Scientist: The target is 30S ribosomal protein S17 from Vibrio parahaemolyticus: MDVIEQVFEKNRELEFLVNERRANGFRIRDYLAELKVHVEEINGLAVKALKKKLVLNQYDDVCKIIERWDSILSYHLDGIGYLRIPPEKSLKPVSLSKKENKKILIGKVIRSGKMEKTVTVQIDRFKKHNPTGKMIKKSSKYLVHDEHSLCDEGDYIIIAECRPISKRKNFVFVRKIY

The starting design is a 72-residue minibinder: SIFRVLRKFRETNDPEIFAQLANIMVDKEGFSFEEARNIMLLVYELRKDDPNFSQSEEEIEEILRFFFEQRQ

Computed backbone of the complex, before any changes:
């Protein structure tokens, strides 16, 4: 059975399970742990399905299935404090405004720990050379302010242009990509 | 989960979401370049007629090449 069809079949089975439990007077929170196991199984199949070459409607259908079950789980788990990330531990982004003509770039930290609150970030860009159509790689290195020293070598991060913090440092760390 | 980020990627123009999706697909889920490109291009097809969508196909590929060159 094709993995996309497995996602649809597992979804139908789970819908049937939920409907039967509702008909017998159970609320979702009464069997939440069981539901979570089934949703995790569908999630795994859905990731495998995304790796296949999909057309637009297949992609939409798979995403809608997972988004629906994630919403149901989040609603019920949120009521018991299960999956919350404390706001104090979140990285707070620098305020970004398109009106200020600030550049936002994505890069890799290639050096950390050499200068206080400063990391070196390499930005690779690819541009098409119009006469030949060939892609040309362009790389740049920036000194980036990391106020809380959260960046390590090898991290992929988002940086934003800001008012110069020093003569050579006019970018600030916004958020780890992960 | 990848699907939460996919939902945000389909709804916003925030470059952070582009990078988050690419990172999850490449570093966490082990998507090939072609698999990851296919997913991001499907979202582009969903949104190309949205007047609020400003991302280009080239930006999507730049992000993916960035993450895949790091693996090489």
């Amino acid at each position: 059975m094709d993995v996309i069809e497995q996602v649809f079949e597992k979804n139908r089975e789970l819908e049937f399970l939920v409907n039967e439990r509702r008909a017998n007077g159970f609320r979702i929170r009464d069997y939440l742990a069981e539901l979570k196991v089934h949703v995790e199984e569908i999630n795994g199949l859905a990731v495998k399905a995304l790796k296949k070459k999909l057309v637009l409607n297949q992609y939409d259908d798979v995403c809608k299935i997972i988004e629906r079950w994630d919403s149901i789980l989040s609603y019920h788990l949120d009521g018991i404090g299960y999956l919350r990330i404390p706001p104090e531990k979140s990285l707070k982004p620098v305020s970004l405004s398109k009106k200020e003509n600030k550049k936002i770039l994505i890069g890799k930290v290639i050096r950390s720990g050499k200068m206080e609150k400063t990391v070196t970030v390499q930005i690779d860009r690819f541009k098409k050379h119009n006469p030949t159509g060939k892609m040309i790689k362009k790389s740049s290195k920036y000194l980036v302010h990391d106020e809380h020293s959260l960046c390590d070598e090898g991290d992929y991060i988002i940086i934003a242009e800001c008012r110069p913090i020093s003569k050579r440092k006019n970018f600030v760390f916004v958020r780890k990509i992960y | 989960s990848i699907f939460r980020v996919l939902r945000k990627f389909r709804e916003t123009n925030d470059p952070e979401i582009f990078a988050q999706l690419a990172n999850i697909m490449v570093d966490k889920e082990g998507f090939s370049f072609e698999e990851a490109r296919n997913i991001m291009l499907l979202v582009y097809e969903l949104r190309k007629d949205d007047p609020n969508f400003s991302q280009s196909e080239e930006e999507i590929e730049e992000i993916l090449r960035f993450f895949f060159e790091q693996r090489q």

How does it sit?

Colleague: Binder F3, F31, I39, L42, V43 and L46 cover a largely hydrophobic patch around target L50, L56 and Y59. Binder R10 forms salt bridges with target D60 and E67, while helix 4 reaches target I106 and Y156. All structures and outcomes here are computed, without experimental confirmation.

Scientist: Does N38->W + E58->W weaken or strengthen binding?

Colleague: It weakens predicted binding. Binder N38 only grazes the target's K52–L54 loop, and E58 has no steady partner. With the bulky tryptophans, no reliable pose emerges to show why.

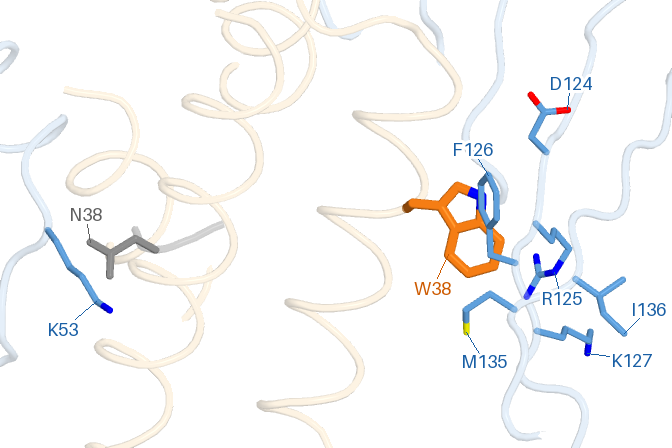
N38->W overlaid on the baseline pose near target K53 and F126, with the old side chain gray, the new one orange and target residues blue. The close-ups each come from a single predicted structure, whose polar contacts are dashed; the discussion ignores those that don't recur across predictions.

Scientist: Should L42->I + F66->R be considered a gain-of-binding variant?

Colleague: No, it is predicted to lose binding, and its placement is uncertain. Binder L42 rests against target L54, L56 and Y59, and F66 against target I106 and Y156. Altered branching or an added charge could disturb these hydrophobic contacts.

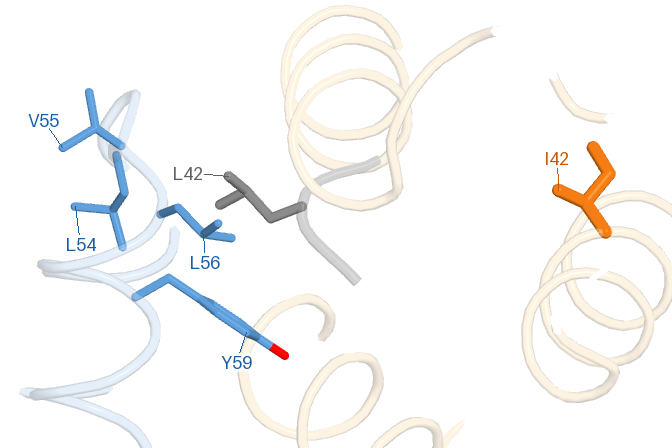
L42->I overlaid on the baseline pose near target L54, L56 and Y59.

Scientist: Does F9->L + E69->K do anything to binding at all?

Colleague: Yes, it weakens it in the prediction, leaving no dependable pose. Neither binder residue has a steady target partner beforehand, so contacts don't explain this.

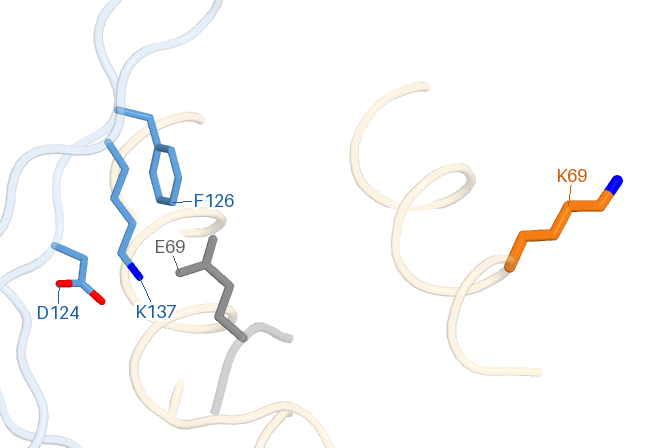
E69->K overlaid on the baseline pose near target D124, F126 and K137.

Scientist: Might R7->K + N23->V be expected to bind more poorly?

Colleague: No, predicted binding is similar. Binder K7 keeps the positive charge and the contact with target E67. The pose shifts, with V23 reaching target Y156 and binder F3 leaving target V47. The starting design remains the baseline.

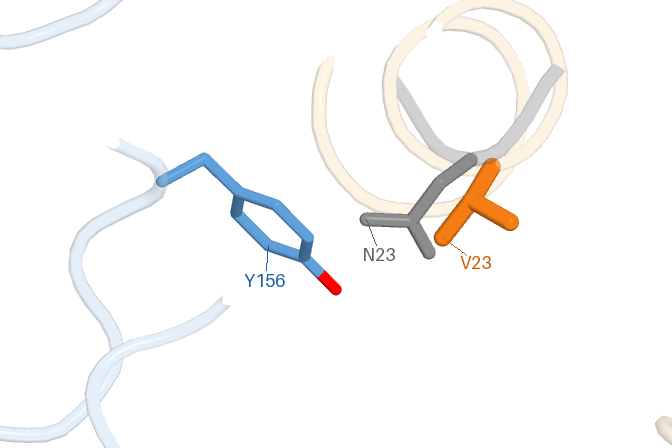
N23->V beside target Y156, with the old binder overlaid on the new pose.

Scientist: Does A19->I + F31->L weaken or strengthen binding?

Colleague: The model says it weakens it, and cannot place the variant reliably. Binder A19 only brushes target I158, but F31 lies against target V47, L50 and K51, which a smaller leucine may cover less well.

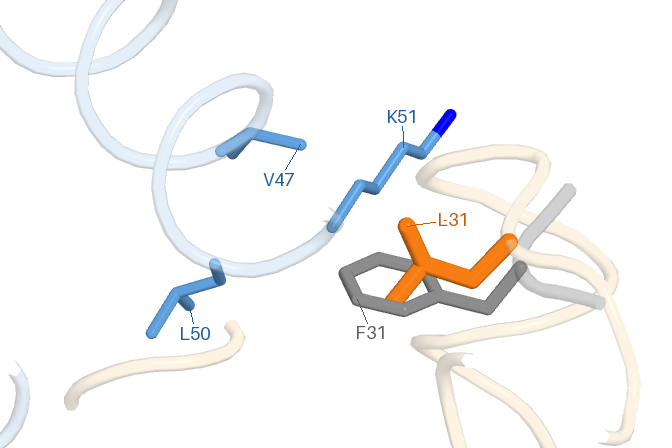
F31->L overlaid on the baseline pose near target V47, L50 and K51.

Scientist: Should K8->L + N13->D count as a gain-of-binding variant?

Colleague: Yes, the predicted gain is large. Binder K8 has no steady partner, whereas L8 meets target I177. Position 13 has none before or after. The pose shifts, bringing binder I2 onto target Y178 and A19 onto target F126, though binder R4 nears the like-charged target R175. The new hydrophobic contact plausibly helps, but neither mutation is tested alone. Both enter the baseline.

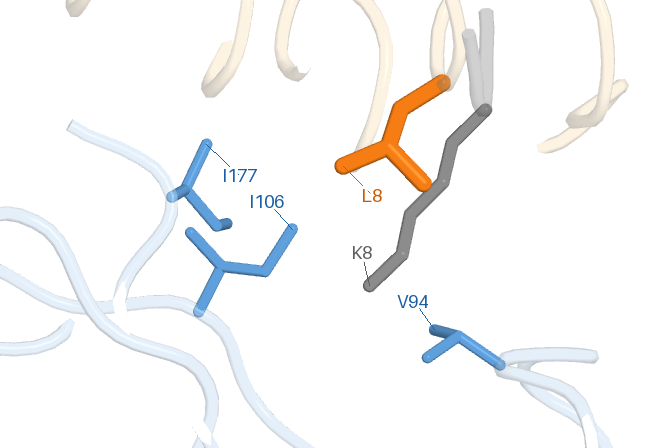
K8->L near target V94, I106 and I177, with the old binder overlaid on the new pose.

Scientist: Does D27->T + L42->V do anything to binding?

Colleague: Yes, predicted binding is far weaker, with no trustworthy pose. Binder D27 now forms a salt bridge with target K108 and a hydrogen bond with target Y156. Threonine lacks that charge, and valine may fall short of target L54, L56 and Y59.

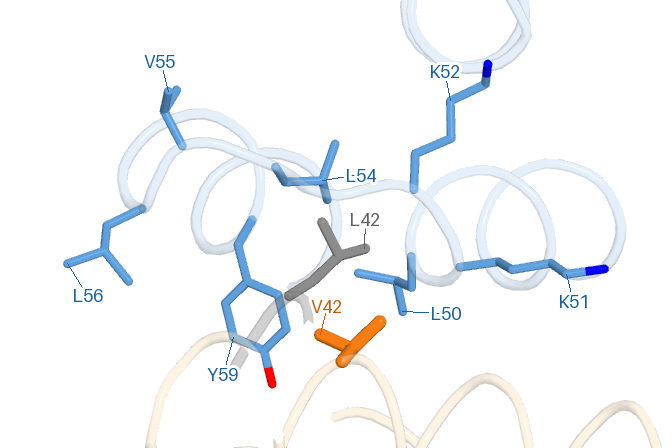
L42->V near target L54, L56 and Y59.

Scientist: Might E16->L + L42->P bind more poorly?

Colleague: Yes, poorer binding is expected. Binder L16 still touches target R125 but cannot complement its charge. P42 keeps target Y59 while losing L54 and L56, and proline may distort helix 3. Binder F31 also leaves target L50, and new contacts elsewhere apparently don't compensate.

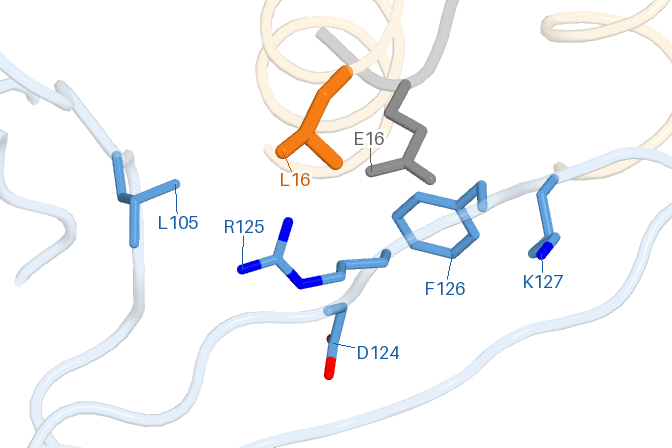
E16->L near target R125 and F126.

Scientist: Does E16->A + F66->N weaken or strengthen binding?

Colleague: It greatly weakens predicted binding, and the pose is unresolved. Binder E16 lies against target R125, and F66 now sits on target F126, M135 and I136. Short alanine and polar asparagine probably replace them poorly.

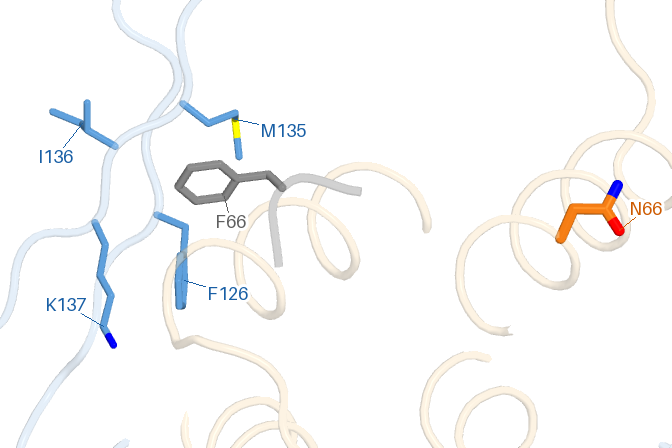
F66->N overlaid on the baseline pose near target F126, M135 and I136.

Scientist: Should A19->T + F31->L be considered a gain?

Colleague: No, the computed loss is large. Binder T19 keeps target F126 and adds D124, while L31 keeps target K51 but loses L50. Binder E29 also loses its hydrogen bond to target K51. Both variants containing L31 fare worse, suggesting the ring matters, though both also change position 19.

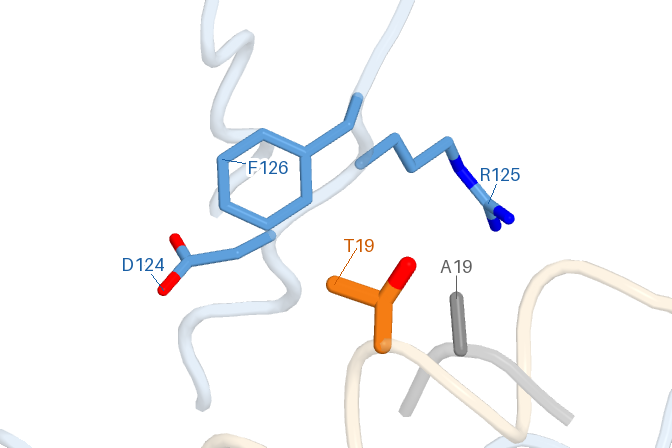
A19->T near target D124, R125 and F126.

Scientist: Does E29->N + F66->L do anything to binding?

Colleague: Yes, it is predicted to weaken it. Binder N29 preserves the hydrogen bonds to target K51 and Y178 but loses V47. L66 keeps target M135 while losing F126 and I136, so hydrophobicity alone may not suffice there.

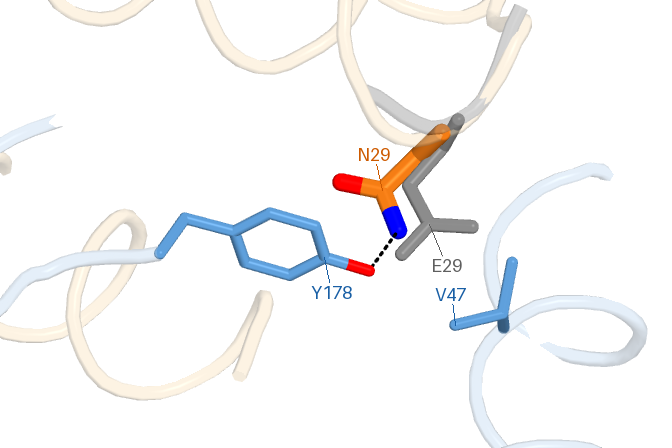
E29->N near target V47 and Y178.

Scientist: Might E16->R + I24->T bind more poorly?

Colleague: Yes, much poorer binding is expected, with no settled pose. Arginine could repel target R125, which binder E16 touches. Threonine offers less hydrophobic surface than I24 to target Y156 and Y178.

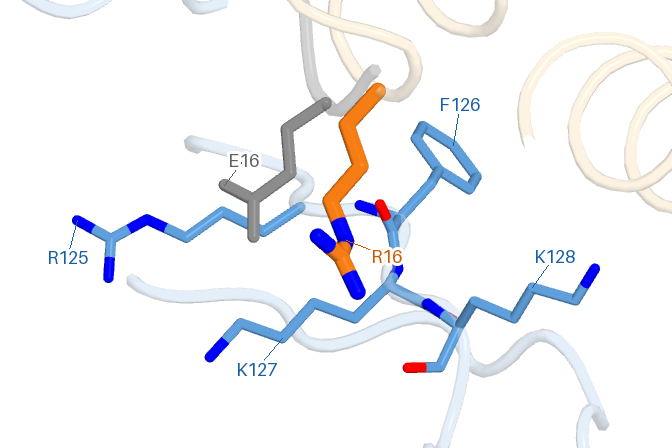
E16->R overlaid on the baseline pose near target R125, K127 and K128.

Scientist: Does R7->A + F66->V weaken or strengthen binding?

Colleague: It weakens modelled binding. Binder A7 hardly reaches target E67, which R7 lies against, and V66 retains target F126 and M135 but loses I136. The salt bridge from binder E62 to target K128 also goes. Both side chains may be too short.

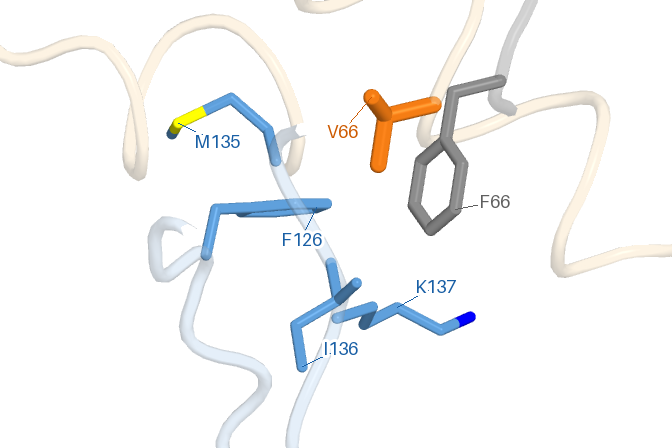
F66->V near target F126, M135 and I136.

Scientist: Should S1->Q + R4->D be considered a gain?

Colleague: No, it loses predicted binding. Binder Q1 turns a glancing touch on target Y178 into a firmer contact, although I2 leaves that ring. D4 keeps target I177 but loses arginine's salt bridge to target D70 and hydrogen bond to the target K176 backbone. Those bonds may outweigh any repulsion between binder R4 and target R175.

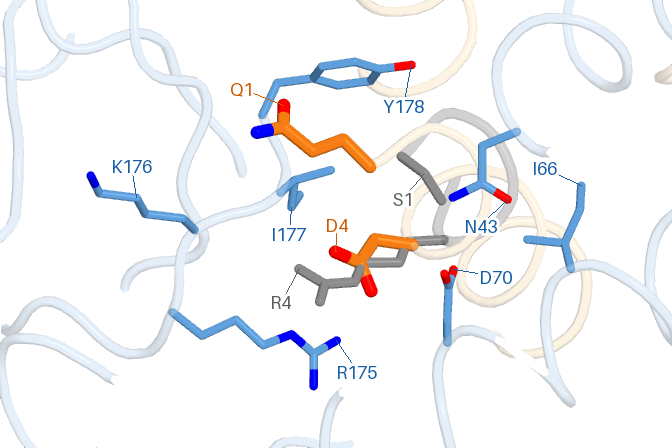
S1->Q + R4->D near target D70, R175, K176 and Y178.

Scientist: Does L46->A + F67->L do anything to binding?

Colleague: Yes, it strengthens predicted binding. Binder A46 keeps target L56 but gives up Y59, while L67 reaches target F126, where F67 has no steady contact. Binder Q20 also gains target F126, and L8 and T12 gain target L96, though E29 loses target V47 and K51. Smaller side chains may let the binder settle differently, but their effects can't be separated. Both join the baseline.

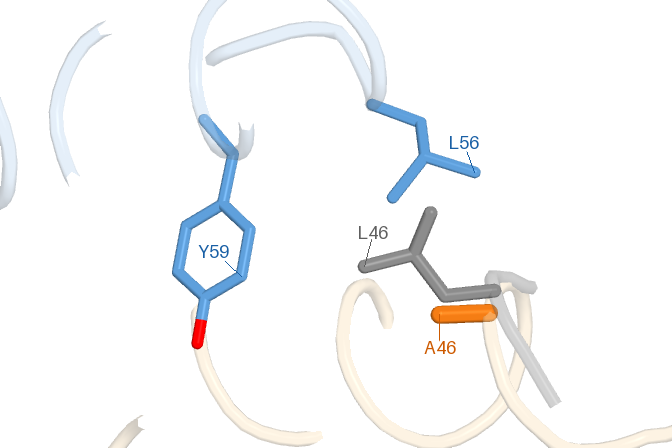
L46->A near target L56 and Y59.

Scientist: Which design is best overall?

Colleague: The one carrying K8->L + N13->D + L46->A + F67->L, confidently placed and predicted to bind far better than the start: SIFRVLRLFRETDDPEIFAQLANIMVDKEGFSFEEARNIMLLVYEARKDDPNFSQSEEEIEEILRFLFEQRQ

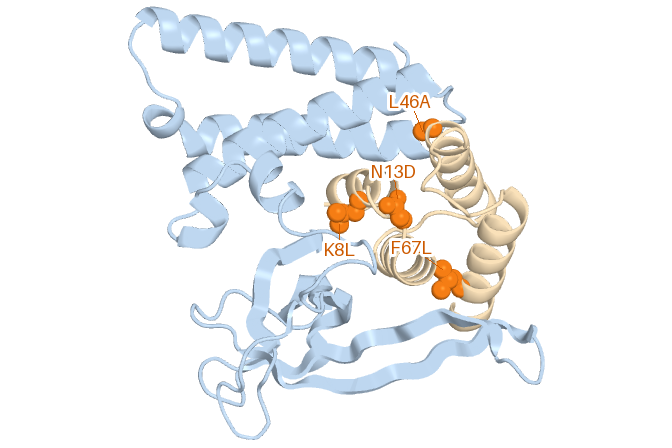
The final complex, with the target pale blue, the binder pale orange and side chains differing from the start as orange spheres.

Scientist: What does this target want from a binder?

Colleague: The predictions favor hydrophobic coverage of several patches. Binder F3, F31 and L42 cover the region around target L50 and Y59, L8 meets target L96 and I177, and I24 meets target Y156 and Y178. Binder F66 and L67 lie against target F126, while alanine suffices at binder position 46 alongside L67.

They also favor complementary charges: binder R4 with target D70, R10 with target D60, E16 with target R125, and D27 with target K108. They disfavor variants that replace the rings at binder positions 31 and 66, swap L42 for isoleucine, valine or proline, make I24 polar, or remove or reverse the charges at 4, 16 and 27. Since every variant pairs mutations, these preferences for individual positions remain inferences.